# Tuning a nanobody against a HEPN domain

The starting design is a 121-residue nanobody that sits against a mostly helical patch of a HEPN domain-containing protein from Cytophagales.

Target: METLQINTTFDKGEEFLAVAHHALNYADQEDTAYMVCTNAKSALSNYLISFLDHYGERVYSEDPEVLLNQCRELSGNYFDLHIHELKRWQNGEIDASINLGKQVVFMAEFARELMVCELI

Starting nanobody: QVQLQESGGGLVQPGGSLRLSCAASGRTSGIKFVSWFRQAPGKEREFVAVAAWNDDIAFYADSVQGRFTVSRDDAKNTVYLQMNSLKPEDTAVYYCAIISPISEYEARQYWGQGTQVTVSA

Predicted structure:
């Protein structure tokens, strides 16, 4: 369990997820939606990178859609997360919101649990 | 340990509806997600939906988006899959599954026994 690559990327995911959860505790304050969305997206990316690194796959992007497609090729449709609203936010089509932030936290947590399941 | 029991399957005509149940018992603390999968004869098991155990957030496979809905009854530790506008292609054994942490770096996936859904004219 002590490969530096896996631990480092997974640990970054844990750090970003913790920040997103902390920001959710202050969801009724201004500008926290951006903090939740940004940190949850970074957590999601790091968990997916950790999964790909475990299987020796090259990582070309930190974009969650690219990473999810790579993960799907390895493990079928377990990573079939619907990321449409996340993409719209990344493209500037919608603003960050607490609801979007909660959705991205969900995605990150699910990716974490699938990655941990696959590492046994 | 956690035990999962699916129910609600059956025979239905195209365009019809069914509601599947997934009841959890045993050590249910720590469950964060419930997933639905299906497997048709001769095919690999396929993702259908995933939902948070304690929240209203759910995600669906493209093939069922807009037709299937996950809901829950917290008092009964039960998650439901409402299946509307059913098609012959939805014919499969449906399974619910959960992921439960064992340690910081290990988790285990638990499956129910499955319930058969058959969509035929």
């Amino acid at each position: 369990m002590e490969t530096l690559q896996i631990n480092t990327t997974f640990d970054k995911g844990e750090e970003f997820l913790a920040v997103a959860h902390h920001a959710l505790n202050y969801a009724d304050q201004e500008d926290t939606a951006y903090m939740v969305c940004t940190n949850a997206k970074s957590a999601l990316s790091n968990y997916l990178i950790s999964f790909l690194d475990h299987y020796g796959e090259r990582v070309y992007s930190e974009d969650p859609e690219v990473l999810l497609n790579q993960c799907r090729e390895l493990s079928g449709n377990y990573f079939d997360l619907h990321i449409h609203e996340l993409k719209r936010w990344q493209n500037g089509e919608i603003d960050a919101s607490i609801n979007l932030g909660k959705q991205v936290v969900f995605m990150a947590e699910f990716a974490r649990e699938l990655m941990v399941c696959e590492l046994i | 340990q956690v035990q999962l029991q699916e129910s609600g399957g059956g025979l239905v005509q195209p365009g019809g509806s069914l509601r599947l149940s997934c009841a959890a018992s045993g050590r249910t603390s720590g469950i964060k997600f419930v997933s639905w999968f299906r497997q048709a004869p001769g095919k690999e098991r396929e993702f259908v939906a995933v939902a948070a155990w304690n929240d209203d957030i759910a995600f669906y496979a493209d093939s069922v988006q807009g037709r299937f809905t996950v809901s829950r009854d917290d008092a009964k530790n039960t998650v439901y899959l409402q299946m509307n506008s059913l098609k012959p292609e939805d014919t499969a054994v449906y399974y619910c599954a959960i992921i439960s942490p064992i340690s910081e770096y290990e988790a285990r996936q638990y499956w129910g026994q499955g319930t058969q859904v058959t969509v035929s004219a």

Numbering runs sequentially along each chain, without an antibody scheme. The binder's F33 in CDR1 and V50, A52, I57 and F59 in CDR2 gather around the target's F106. CDR3 reaches the target's F10, E113, L114 and C117, while framework phenylalanines meet target N77, Y78 and D80.

Each step mutates the incumbent, the best design so far. All structures and outcomes are computed, and none has been confirmed by experiment.

## CDR3 and the end of the helix

We begin with E104R and A107S. Binder E104 grazes the target's R112, and A107 lightly touches target E113, V116 and C117. The pair is predicted to strengthen the association and becomes the incumbent. R104 makes a backbone hydrogen bond with R112, while S107 hydrogen-bonds to E113 and packs against V116. Either mutation could be responsible.

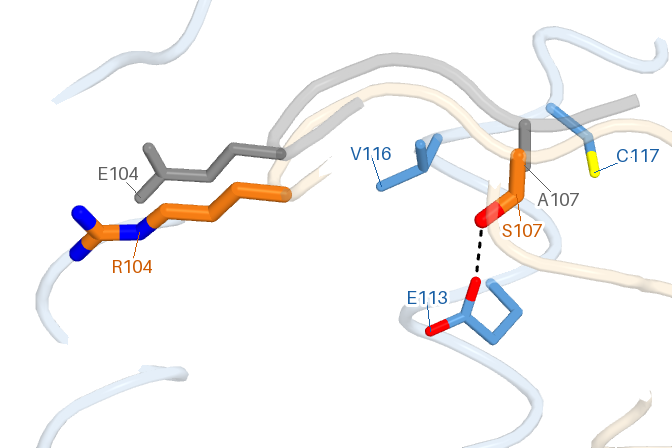
A107S and E104R near target E113, V116 and C117, with old side chains gray, new ones orange and target residues blue. Only one of the repeated predictions is pictured each time, with dashes for its possible hydrogen bonds; some don't hold up in repeat predictions, and the text doesn't count them.

R108E reverses the charge of a residue that only brushes the target's C117. For predicted binding it is about neutral, and the incumbent stays. The glutamate is just as peripheral, suggesting that charge matters little here.

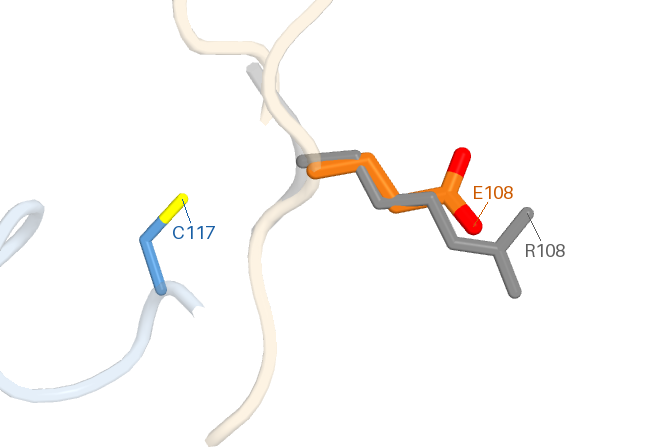
R108E beside target C117.

## The face around target F106

A52G removes a methyl group that rests on the target's F106. This variant is a stronger predicted binder and takes over. Glycine hardly touches F106, but binder P101 now meets target E113 and R104 gains a salt bridge to target D11, while binder K32 loses one to E113. The loops may be settling differently, though the local contact doesn't explain the gain.

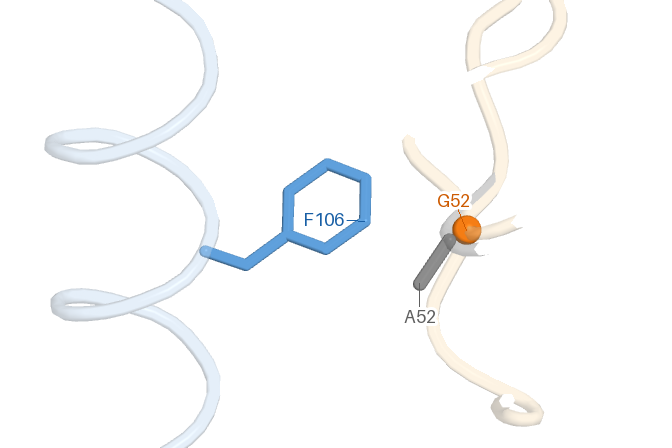
A52G beside target F106.

Next come F59Y and I99T. Binder F59 lies against target Q103, F106 and M107, and I99 against target F110, E113 and L114. Together the mutations sharply weaken the modelled association and are dropped. Y59 adds a hydrogen bond to Q103, but T99 only skims E113 and C117. Lost hydrophobic packing at 99 is a plausible cause, although the tyrosine may contribute.

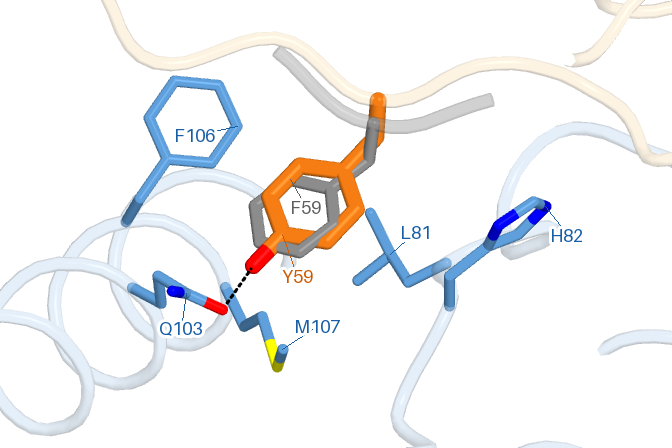
F59Y among target L81, H82, Q103, F106 and M107.

F33L and F59P replace both rings flanking the target's F106; F33 also covers target E109, F110 and E113. For predicted binding, the pair is highly detrimental and is discarded. No reliable pose emerges. Losing two broad aromatic surfaces could explain that, as could proline straining the backbone.

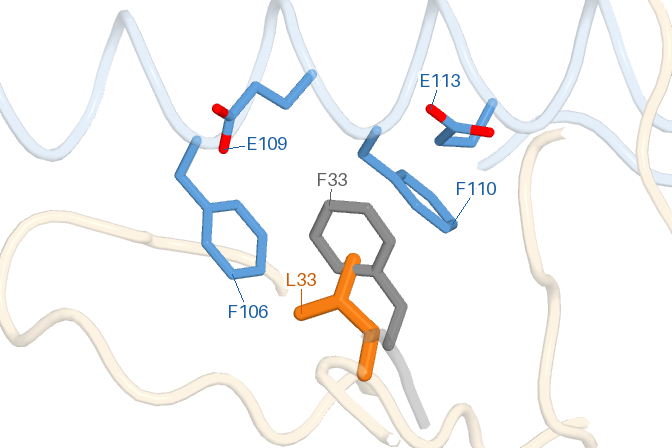
F33L, laid onto the earlier pose, with target F106, E109, F110 and E113.

G52Y and Q109T change two light contacts, with target F106 and with target L114 and C117 respectively. The variant is predicted to bind about equally well, so the incumbent holds. Y52 packs against F106 and hydrogen-bonds to target E109, while binder I99 loses L114. Position 52 apparently has room for a ring.

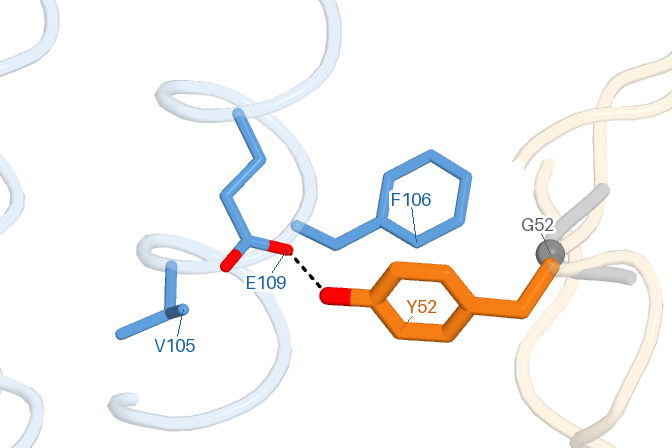
G52Y near target V105, F106 and E109.

## Across the three loops

The next step combines F33Y, I57R, R104Q and S107T. Binder F33 spans the central helix, I57 touches target K102 and F106, R104 pairs with target D11 and E14, and S107 bonds to target E113. The modelled association weakens greatly, and none is kept. Y33 and R57 both make polar contacts with target E109, and T107 retains its hydrogen bond. But Y33 leaves target F110 and Q104 forfeits both salt bridges, losses that may outweigh the additions.

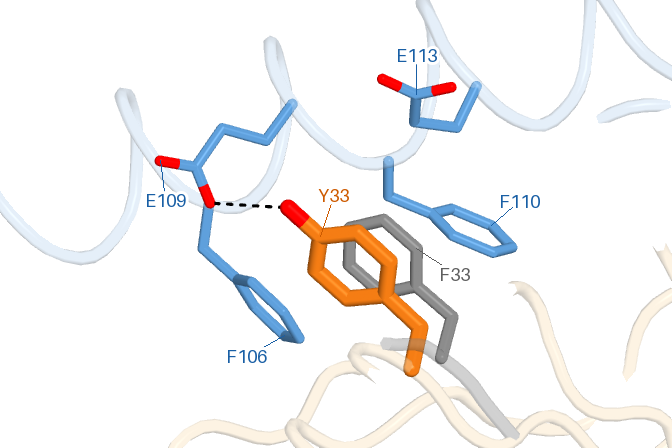
F33Y with target F106, E109, F110 and E113.

G52F, I57F and F59L rework three neighbors of target F106, while S107I replaces the hydroxyl bonded to target E113. The set is predicted to be very detrimental and is rejected. With no trustworthy pose, crowding around F106 and the missing hydroxyl are only guesses at the cause.

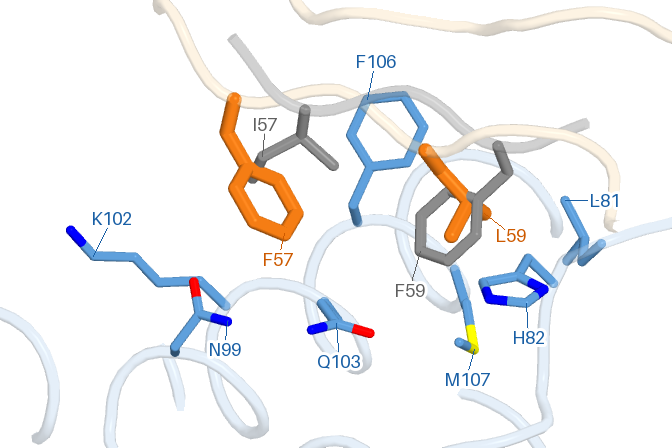
F59L and I57F near target H82, K102, Q103, F106 and M107.

I57L and P101V alter residues that lean on target K102 and F106, and on target E113, respectively. The result is a stronger predicted binder and the new incumbent. Both keep the same partners, and binder R104 even loses its bridge to target D11. A subtler fit or a change in loop flexibility may help, but the contacts offer no explanation.

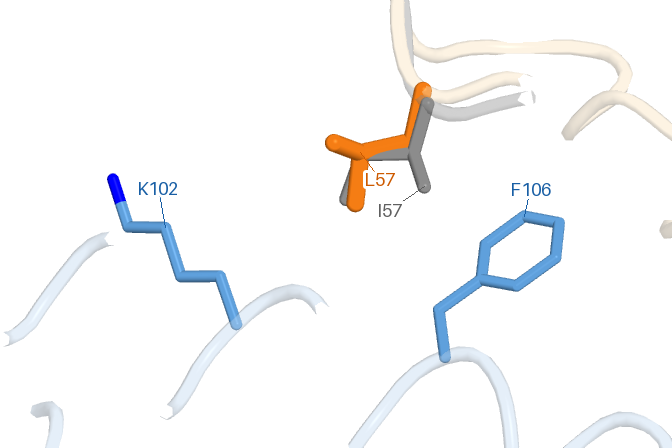
I57L against target K102 and F106.

K32R, A51S, F59K and R108F arrive together. Binder K32 forms a salt bridge with target E109, F59 sits on target Q103 and F106, and A51 and R108 graze target F106 and C117 respectively. The predicted association is far weaker, so the incumbent remains. The nanobody adopts a different pose: R32 keeps the bridge, S51 loses contact, F108 meets target M1, and K59 moves to target N77, Y78, F110 and L114. Replacing the ring at 59 may have removed an anchor.

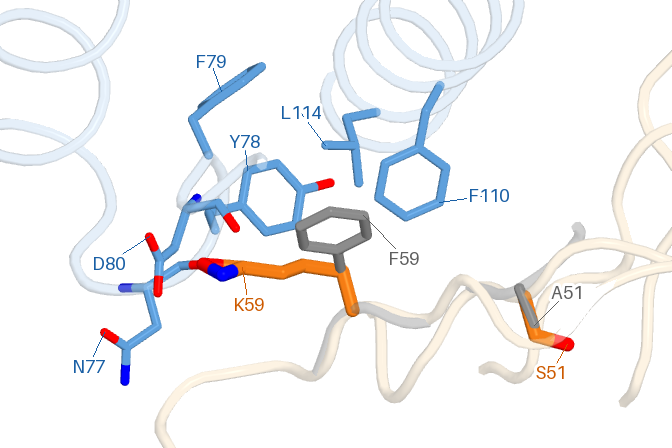
F59K and A51S, with the old binder laid onto the new pose, near target N77, Y78, F110 and L114.

## The edges of the interface

Q109R replaces a glutamine that now packs against and hydrogen-bonds to the target's Y78. For modelled binding it is roughly neutral and is not adopted. Arginine bonds to Y78's backbone and forms a salt bridge with target D80, but binder F37 and W111 lose their packing on Y78. The changes may cancel.

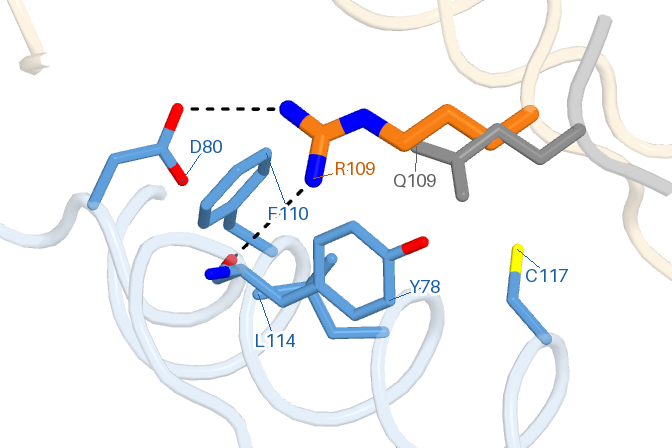
Q109R near target Y78 and D80.

D55S and V101L change a faint contact with target F106 and a packing contact with target E113. This variant is a weaker predicted binder and is set aside. S55 makes no lasting contact, and L101 still meets E113. Leucine may fit less well, but the contacts don't settle it.

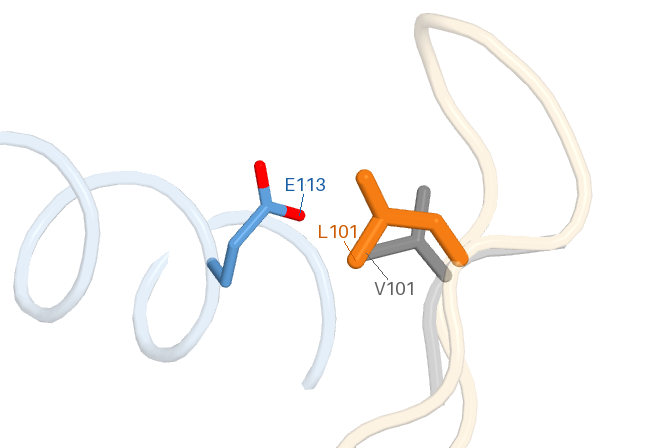
V101L against target E113.

V101F and S107A both change neighbors of target E113, with S107 also touching target V116. They greatly weaken the predicted association and are left behind. F101 extends to V116, but A107 cannot make the serine's hydrogen bond, and binder I99 loses target F110. Extra bulk may displace CDR3 just as it loses a polar tether.

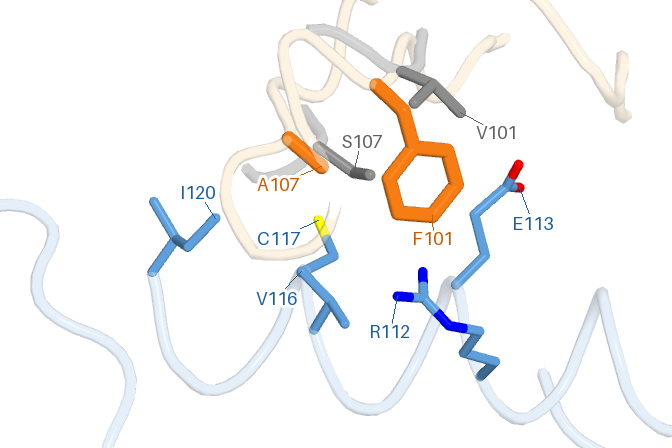
S107A and V101F near target R112, E113, V116, C117 and I120.

G52W, L57Y, S107W and Q109L change two residues at target F106, plus the hydrogen-bond partners of target E113 and Y78. The combination is strongly detrimental to predicted binding and is not kept. No dependable pose is found; three new aromatic side chains may be too much to accommodate.

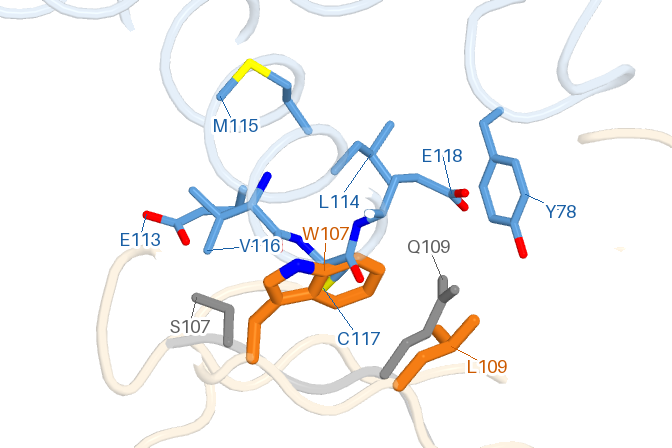
S107W and Q109L, laid onto the earlier pose, near target Y78, E113, V116 and C117.

Now take G52Y, D55E, I102L and Q109R. Binder G52 and D55 skim target F106, I102 has no regular partner, and Q109 holds target Y78. The variant is a stronger predicted binder and becomes the incumbent. Y52 packs on F106 and hydrogen-bonds to target E109. R109 pairs with target D80, which binder S35 and F37 now also engage, while E55 and L102 make no consistent contact. G52Y and Q109R each appeared in a neutral step, so the gain probably depends on context.

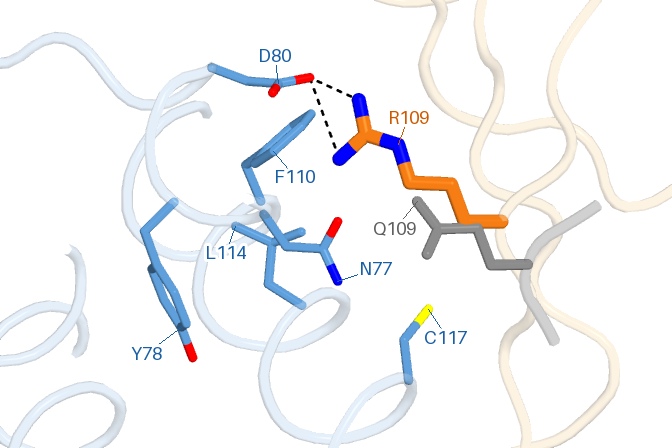
Q109R near target N77, Y78 and D80.

## What this target wants

That design is the best overall, with a confident modelled interface and far better predicted binding than the start. It carries A52Y, D55E, I57L, P101V, I102L, E104R, A107S and Q109R.

Final nanobody: QVQLQESGGGLVQPGGSLRLSCAASGRTSGIKFVSWFRQAPGKEREFVAVAYWNEDLAFYADSVQGRFTVSRDDAKNTVYLQMNSLKPEDTAVYYCAIISVLSRYESRRYWGQGTQVTVSA

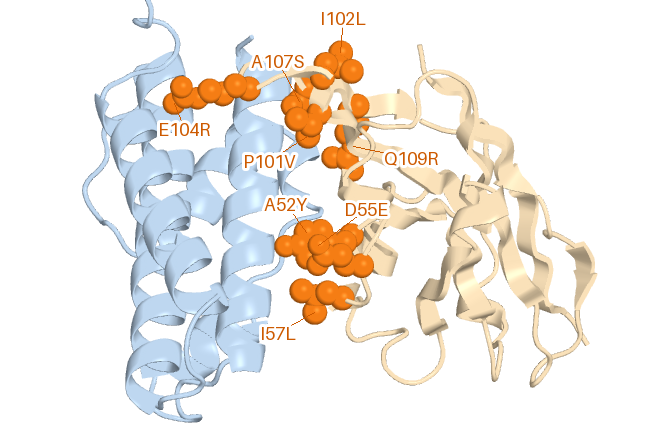
The final complex, target pale blue and binder pale orange, with side chains that differ from the start as orange spheres.

The predictions favor hydrophobic cover for the target's F106, F110 and L114: phenylalanines at binder 33 and 59, and aliphatic side chains at 50, 57 and 99. Binder 52 accommodates either glycine or tyrosine.

Around that core, they favor partners for the target's acids: binder K32 and Y52 for E109, R104 for E14, S107 for E113, and S35 and R109 for D80. A new salt bridge alone does not guarantee a gain.

The predictions argue against replacing F33, F59, I99 or S107, enlarging V101, or adding several bulky rings at once. Those warnings all come from combined mutations, so each is provisional for any single position.